The target is an HD/PDEase domain-containing protein from Eubacteriales, possibly a single domain of it.

Target sequence: MKATAGNFRLANTLKAIDYAVEAHEGQTRKKSDIPYIYHPLNMACHALSMGIKEDVVIASILLHDVIEDCGKQISELPVCDEVKDIVMLLTRDSTDDKTRDSVMEEYYDAICTNPKAALVKCIDRCNNLTTMSWGLSRDRIYRMIMETEKYYPELLKTIKLTTEYNDAAWLLKYQIESMLDIYKRLM

Starting binder sequence: GDEGRELLEALIKEAAERLEASKEAYERAEDEDDDDVQEAEYRYQGSQQLFQRLLLVRAIFSQ

The two are predicted to dock like this:
């Protein structure tokens, strides 16, 4: 991480690392003792493995949950406006009824307006599909599968149409589809 | 818990089977100069990454 972030082109990522570590201090993944910071760090590693090295994308990955989970305000983030815009798109309003189709559709439609936000969201979903067996009930896993099948094809299409993200789009598509297929076989 | 661990092991087993199948499909496409060799390569690479990520999840949660 530091070696790839060691010049001014990764300035947002360097600030985001420190901020995210502090903001998530004391938080754990559901039903475990695993520090929550492992989630955005694992996502960043996943992005790197797919050739995604962009400062704005990596910083957005690192900060994507700090507003929703840590009570921070977007204006407090020590990053450029582009990162703030992406994090804001990824943040759900905690007072919304997340089970309503109109709320869900508006959320995913907004994300599709920004290929970087769509990319971060797909990486987030792929990683959640790999970890959710540990902490989620069967009912919540089922809802996650249905939401993924309904909304993520359009996110993946958005990423695929962006030249620099085309490889990642194919890799994420197969990883997400594989997890969905496997869950359907086992459930 | 035990249920989560059992499901994770089942996910790993299924992912390993998909990895082997995708490797064979990629090798066949490459040997036969199939039009779909690039897509087969993405499936093999994606299956490798998925398998490795599930092993990482097991390593993290087995602490």
């Amino acid at each position: 991480m530091k070696a790839t972030a060691g010049n001014f082109r990764l300035a947002n990522t360097l600030k985001a690392i420190d901020y995210a570590v502090e903001a998530h201090e004391g938080q754990t993944r559901k039903k475990s003792d695993i520090p929550y910071i492992y989630h955005p760090l694992n996502m960043a590693c996943h992005a790197l493995s797919m050739g995604i090295k962009e400062d704005v994308v990596i910083a957005s990955i690192l900060l994507h949950d700090v507003i929703e989970d840590c009570g921070k305000q977007i204006s407090e983030l020590p990053v450029c406006d582009e990162v703030k815009d992406i994090v804001m798109l990824l943040t759900r309003d905690s007072t919304d009824d997340k089970t309503r189709d109109s709320v869900m559709e508006e959320y995913y439609d907004a994300i599709c307006t920004n290929p970087k936000a769509a990319l971060v969201k797909c990486i987030d979903r792929c990683n959640n599909l790999t970890t959710m067996s540990w902490g989620l009930s069967r009912d919540r896993i089922y809802r996650m599968i249905m939401e993924t099948e309904k909304y993520y094809p359009e996110l993946l299409k958005t990423i695929k149409l962006t030249t620099e993200y085309n490889d990642a789009a194919w890799l994420l598509k197969y990883q997400i589809e594989s997890m969905l297929d496997i869950y359907k076989r086992l459930m | 818990g035990d249920e989560g661990r059992e499901l994770l092991e089942a996910l790993i087993k299924e992912a390993a089977e998909r990895l082997e199948a995708s490797k064979e499909a990629y090798e066949r496409a490459e040997d036969e100069d199939d039009d779909d060799v690039q897509e087969a390569e993405y499936r093999y690479q994606g299956s490798q990454q998925l398998f490795q990520r599930l092993l990482l999840v097991r390593a993290i949660f087995s602490q």

Every structure and binding outcome here was predicted by computation, and none was measured.

## Binder Gln49 and Leu54

The starting design served as the reference. The first mutant put histidine in place of Gln49 and methionine in place of Leu54, both on helix 2. Gln49 had hydrogen-bonded to the target's Gln175 and Ser49 backbone, while Leu54 lay against Thr130 and Met179. The mutant was predicted to be a much weaker binder. Methionine kept leucine's partners, but histidine made neither hydrogen bond, the likelier cause of the loss.

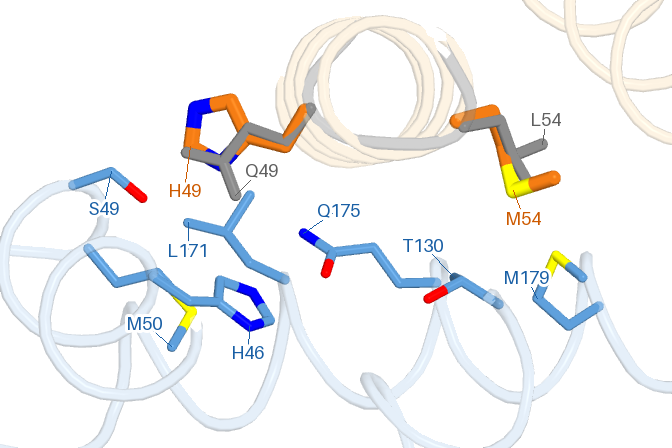
Histidine 49 and methionine 54 near target Ser49, Thr130, Gln175 and Met179, with old side chains gray, new ones orange and target residues blue. Here and below, any dashes link polar atoms that lie close in one sampled model; the text counts only contacts that most of the models share.

## Binder Leu11, Arg43 and Gln45

Phenylalanine went in place of Leu11, a helix 1 residue touching the target's Met179 and Tyr183. Tyrosine replaced Arg43 and phenylalanine replaced Gln45, which had met target Tyr174 and Leu171, respectively. The predicted effect was far weaker binding. Phe11 added target Ser133, Ile182 and Leu186, Tyr43 stayed on Tyr174, and Phe45 only grazed Leu171. These contacts did not explain so large a drop.

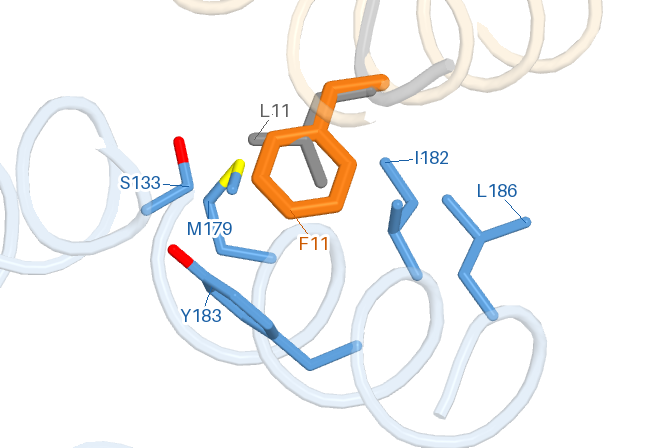
Phenylalanine 11 among target Ser133, Met179, Ile182, Tyr183 and Leu186.

## Binder Gln45 and Phe61

This mutant had glutamate in place of Gln45, beside the target's Leu171, and valine in place of Phe61, which had covered target loop residues Ser32, Ile34 and Trp134. The model predicted impaired binding. Glu45 kept its contact, while the smaller valine lost Ser32. Reduced loop coverage or an acid near target Asp167 could have been responsible.

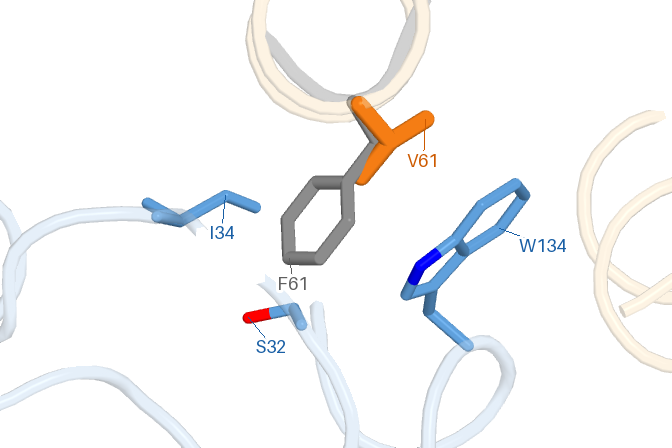
Valine 61 with target Ser32, Ile34 and Trp134.

## Binder Leu54 and Val57

Glutamine went in place of Leu54 and lysine in place of Val57. Both old residues had rested on the target's Thr130, with leucine also reaching Met179 and valine Thr131. The changes hurt predicted binding badly. No reliable bound arrangement emerged, perhaps because polar and charged groups were costly to bury here.

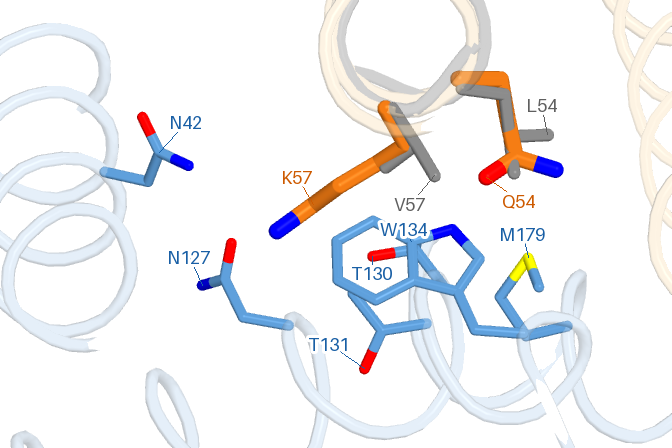
Lysine 57 and glutamine 54 near target Thr130, Thr131 and Met179.

## Binder Leu11, Tyr42 and Arg53

Phenylalanine went in place of Leu11, next to the target's Met179 and Tyr183. Glutamine replaced Tyr42, which had hydrogen-bonded to target Asp167 and lain against Trp170, Leu171 and Tyr174. Leucine replaced Arg53, which had touched target His46 and hydrogen-bonded to Asn127 and the Asn42 backbone. The binder was expected to hold the target far less firmly. Its placement was uncertain, and no single change could be blamed.

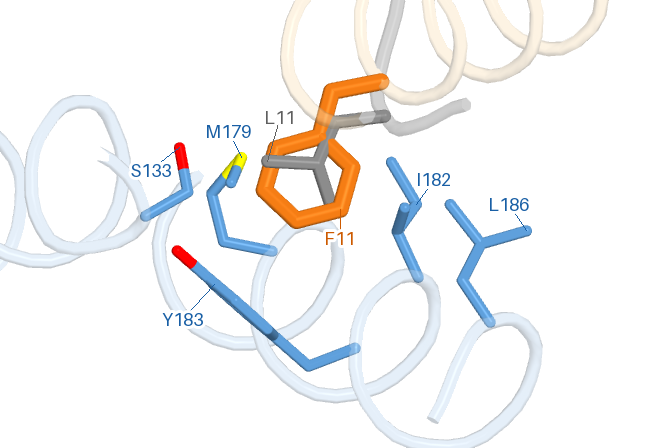
Phenylalanine 11 near target Met179, Ile182 and Tyr183.

## Binder Leu8 and Leu50

Valine went in place of Leu8, which had leaned on the target's Trp134, and tyrosine in place of Leu50, which had met Met179. This mutant was the much weaker binder in the prediction, and it could not be placed with confidence. Tyrosine may have crowded the middle of the interface, though shortening residue 8 could also have mattered.

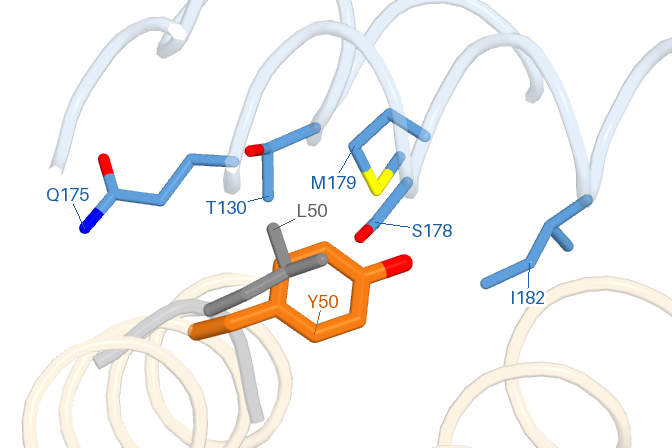
Tyrosine 50 near target Gln175, Ser178 and Met179.

## Binder Arg43 and Gln45

Asparagine went in place of Arg43, beside the target's Tyr174, and arginine in place of Gln45, beside Leu171. Predicted binding was neither stronger nor weaker, so the reference stayed. Both contacts survived, and Arg45 added a salt bridge to target Asp167. An exposed salt bridge often pays little because water competes for both charges, which may have applied here.

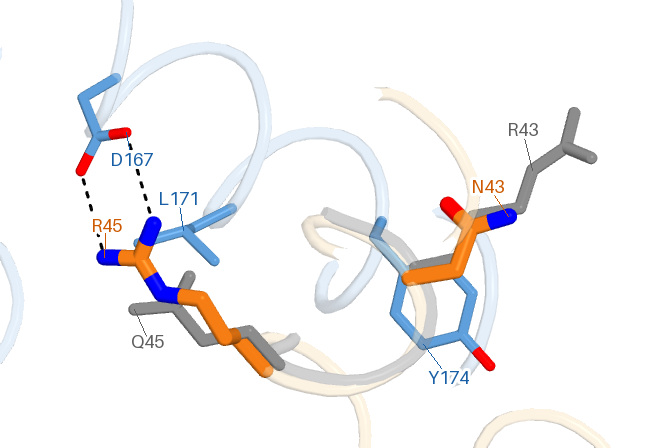
Arginine 45 and asparagine 43 with target Asp167, Leu171 and Tyr174.

## Binder Arg18, Gly46 and Leu50

Asparagine went in place of both Arg18, which had touched the target's Ile182, and Gly46, which had only brushed Leu171 and Gln175. Tryptophan replaced Leu50 next to target Met179. The model predicted severely impaired binding and offered no dependable complex. This second setback with an aromatic at position 50 suggested limited room there, although neither mutant tested it alone.

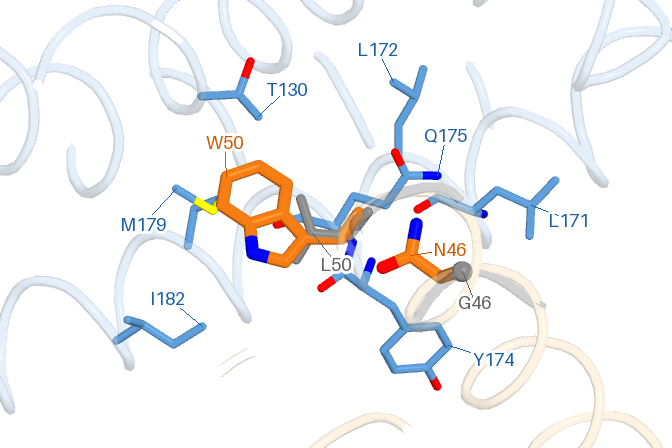
Tryptophan 50 and asparagine 46 near target Leu171, Gln175 and Met179, with the mutant laid onto the reference's pose.

## Binder Tyr42, Gln45 and Arg53

Methionine went in place of Tyr42, the partner of target Asp167, Trp170, Leu171 and Tyr174. Serine replaced Gln45, beside target Leu171, and glutamine replaced Arg53, which had spanned Asn42, His46 and Asn127. Together they greatly hurt computed binding. Met42 lost Tyr174 and the Asp167 hydrogen bond, Ser45 had no lasting contact, and Gln53 only hydrogen-bonded to His46. New hydrogen bonds from binder Gly46 and Ser47 apparently could not compensate.

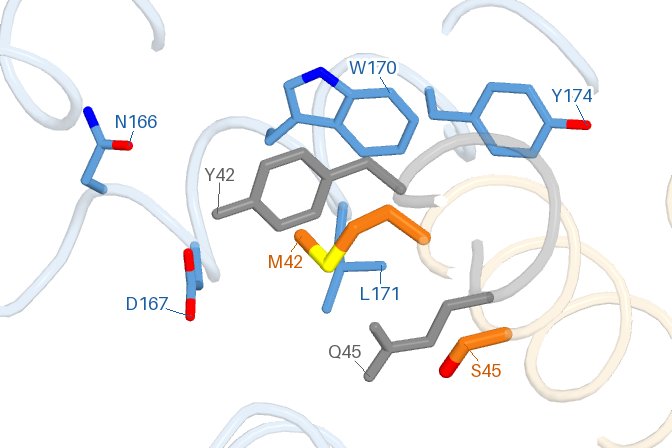
Methionine 42 and serine 45 near target Asp167, Trp170, Leu171 and Tyr174.

## Binder Glu14, Tyr42 and Arg43

Lysine went in place of Glu14, which had formed a salt bridge with the target's Arg185 and touched Ile182 and Leu186. Histidine replaced Tyr42 on the target's Asp167 to Tyr174 stretch, and alanine replaced Arg43 beside Tyr174. The modelled binder held on far less firmly. Lys14 traded the salt bridge for a like charge near Arg185, a plausible penalty. His42 kept Trp170 and the Asp167 hydrogen bond but lost Leu171 and Tyr174, which Ala43 still touched.

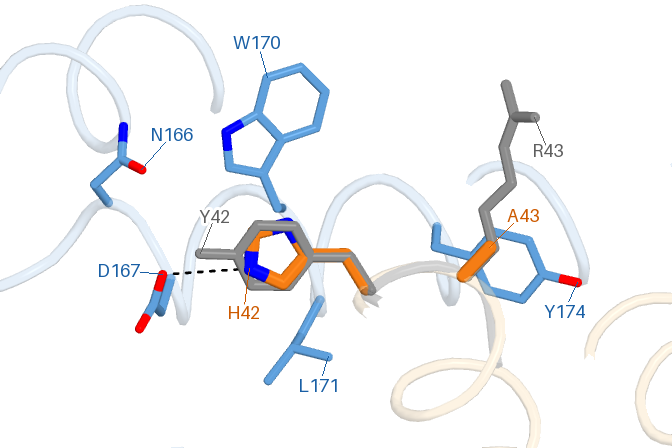
Histidine 42 and alanine 43 near target Asp167, Trp170 and Tyr174.

## Binder Leu7 and Tyr42

This mutant had phenylalanine in place of Leu7, which had contacted the target's Ser133 and Leu186, and arginine in place of Tyr42, the Asp167 hydrogen-bond partner. It was predicted to be the weaker binder. Phe7 additionally reached target Ile141, Tyr183 and Met187. Arg42 formed a salt bridge with Asp167 but lost Leu171, so giving up the ring's packing seemed the likelier cost.

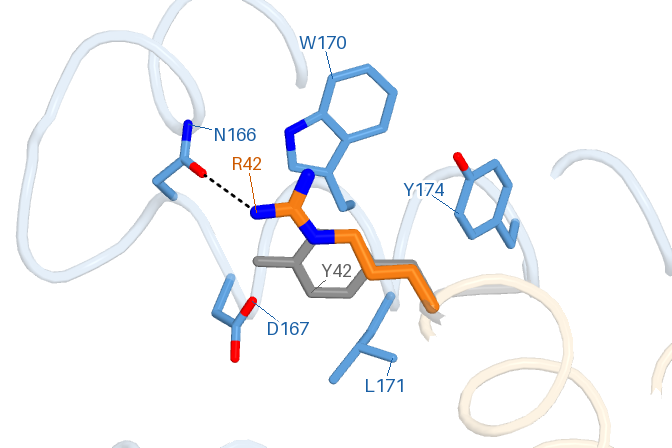
Arginine 42 with target Asp167, Trp170, Leu171 and Tyr174.

## Binder Gly4, Glu14 and Tyr42

Aspartate went in place of Gly4, which had scarcely met the target's Ser133 and Trp134. Leucine replaced Glu14, the partner of target Arg185, and arginine again replaced Tyr42 beside Asp167. Binding was predicted to get weaker. Asp4 touched Trp134 and hydrogen-bonded to the target's Gly135 backbone, while Leu14 lay against Ile182, Arg185 and Leu186. Arg42 paired with Asp167 but lost both Leu171 and Tyr174. As the change shared with the previous mutant, it was the main suspect.

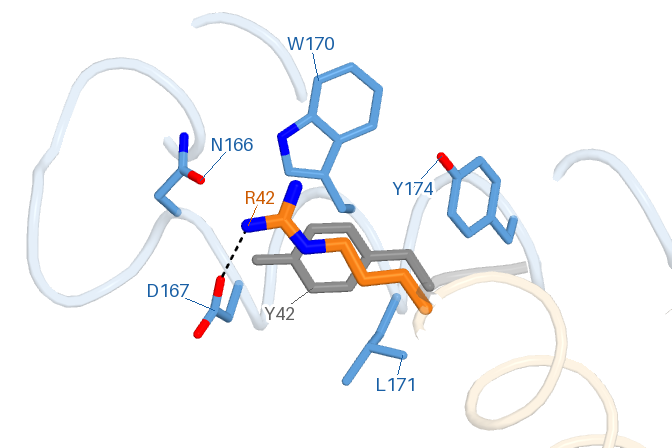
Arginine 42 near target Asp167, Trp170 and Tyr174.

## Binder Gly46 and Arg53

Alanine went in place of Gly46, barely in reach of the target's Leu171 and Gln175. Methionine replaced Arg53, which had engaged target Asn42, His46 and Asn127. The model predicted improved binding, and this mutant became the reference.

Ala46 settled against Leu171 and Gln175, and its backbone hydrogen-bonded to Gln175. Met53 gave up arginine's hydrogen bonds and nestled among target His46, Asn127 and Thr130. Alanine probably filled a small gap and steadied the helix, while methionine may have offered reach without burying a charge. Their contributions could not be separated.

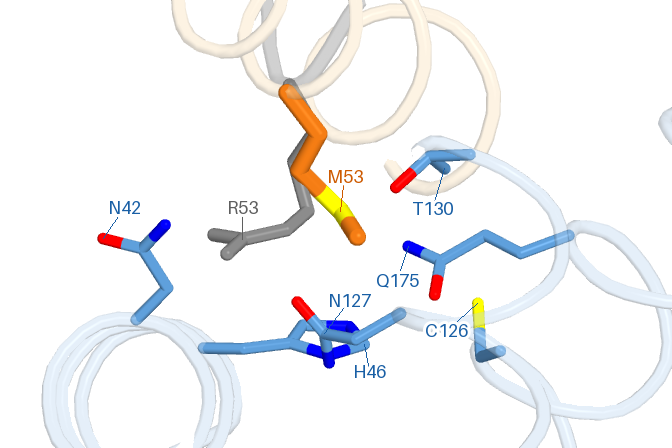
Methionine 53 among target His46, Asn127 and Thr130.

## Binder Gly1 and Phe61

Tryptophan went in place of both Gly1, at the fringe of the target's Trp134, and Phe61, which now touched Arg29, Ser32, Ile34 and Trp134. The changes were neutral for predicted binding and were not kept. Trp1 found no stable partner. Trp61 gained target Ser133 but lost Arg29 and Ser32, so the larger ring seemed merely to exchange contacts.

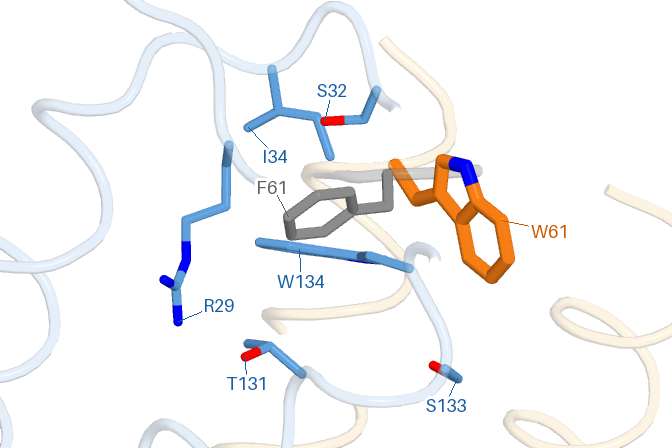
Tryptophan 61 near target Ser32, Ile34, Ser133 and Trp134.

## Binder Gly4, Leu7 and Glu14

Three changes returned, this time with Tyr42 intact. Aspartate went in place of Gly4 near the target's Trp134, phenylalanine in place of Leu7 on Ser133 and Leu186, and leucine in place of Glu14, the Arg185 partner. The binder was predicted to hold the target more firmly and became the new reference.

Asp4 again met Trp134 and the Gly135 backbone, and Phe7 spread across target Ser133, Arg138, Ile141, Tyr183 and Leu186. Leu14 lay on Ile182, Arg185 and Leu186, while binder Arg18 gained a hydrogen bond to target Ser178. Broader nonpolar packing probably outweighed the lost salt bridge. The result also strengthened the case against Arg42, though the reference had changed in between.

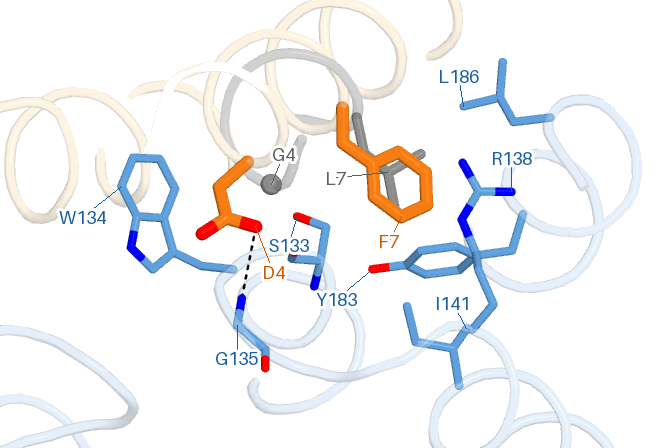
Phenylalanine 7 and aspartate 4 with target Trp134, Gly135, Ile141, Tyr183 and Leu186.

## Binder Asp4, Arg5 and Leu14

Phenylalanine went in place of Asp4 and methionine in place of Arg5, both neighbors of the target's Trp134. Phenylalanine also replaced Leu14 on target Ile182, Arg185 and Leu186. This mutant was computed to be a much weaker binder. Phe4 lacked the Gly135 hydrogen bond, and Met5 lost steady contact. Phe14 kept its partners, but binder Phe7 lost Ile141 and Leu8 lost Trp134, suggesting that added bulk had shifted helix 1.

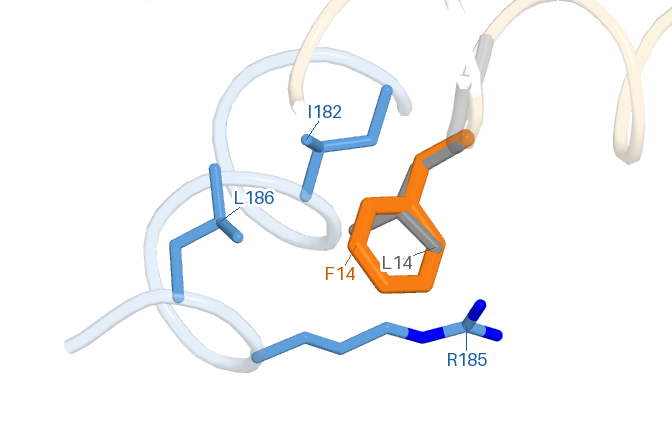
Phenylalanine 14 against target Ile182, Arg185 and Leu186.

## Binder Glu39, Tyr42 and Phe61

Aspartate went in place of Glu39, which had hydrogen-bonded to the target's Tyr174. Histidine replaced Tyr42 beside target Asp167, and valine replaced Phe61 on Arg29, Lys30, Ser32 and Trp134. Binding was expected to be neither stronger nor weaker, and the reference stayed.

Asp39 and His42 preserved both hydrogen bonds, and Val61 touched target Ile34 and Trp134. This time histidine also retained Trp170, Leu171 and Tyr174, perhaps explaining why it was tolerated. In hindsight, Lys14 and Glu45 became stronger suspects in the earlier histidine and valine mutants.

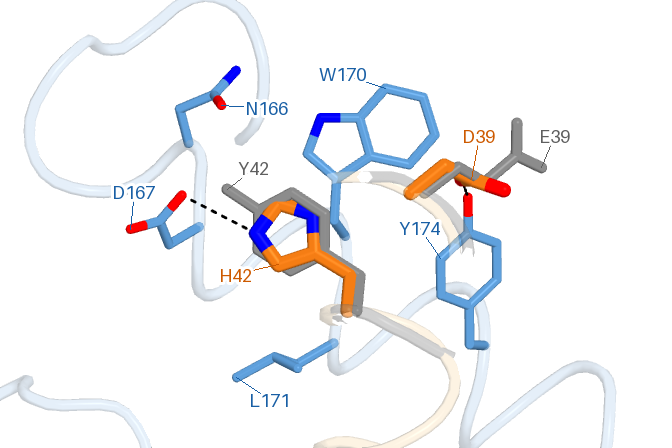
Histidine 42 and aspartate 39 with target Asp167, Trp170, Leu171 and Tyr174.

## The resulting design

The best design carried Asp4, Phe7, Leu14, Ala46 and Met53. It was predicted to bind far better than the start, with a confidently modelled interface.

Final binder sequence: GDEDREFLEALIKLAAERLEASKEAYERAEDEDDDDVQEAEYRYQASQQLFQMLLLVRAIFSQ

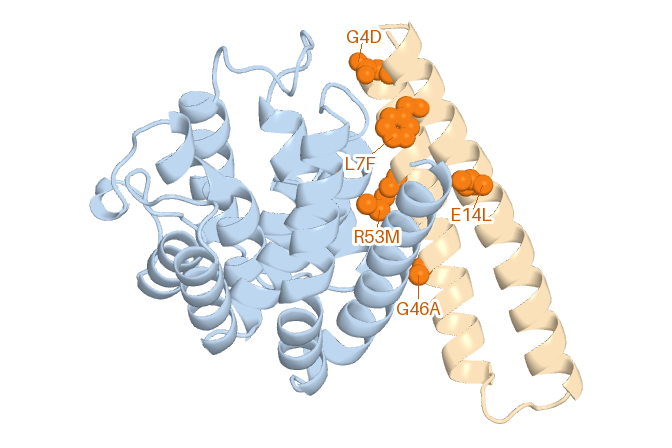
The final complex, with the target pale blue, the binder pale orange and side chains that differ from the start as orange spheres.

## What the predictions favored

Because changes came in groups, these preferences remained inferences. On helix 1, the predictions favored nonpolar coverage of the target's Ile182, Tyr183 and Leu186 by binder Phe7, Leu11 and Leu14. Binder Asp4, Arg5 and Leu8 held the target's Trp134 loop.

On helix 2, they favored a ring at position 42 that hydrogen-bonded to target Asp167 while covering Trp170, Leu171 and Tyr174. They also favored a small alanine at 46, hydrogen-bonding glutamine at 49, methionine at 53, and aliphatic Leu50, Leu54 and Val57 over target Met179, Thr130 and Thr131. Binder positions 39, 43, 45 and 61 tolerated some substitutions without gain.

The combinations to avoid included those with aromatics at binder position 50, phenylalanine at 11, lysine or phenylalanine at 14, histidine at 49, polar residues at 54 and 57, or no ring at 42. Close nonpolar fit generally fared better in the predictions than an added salt bridge.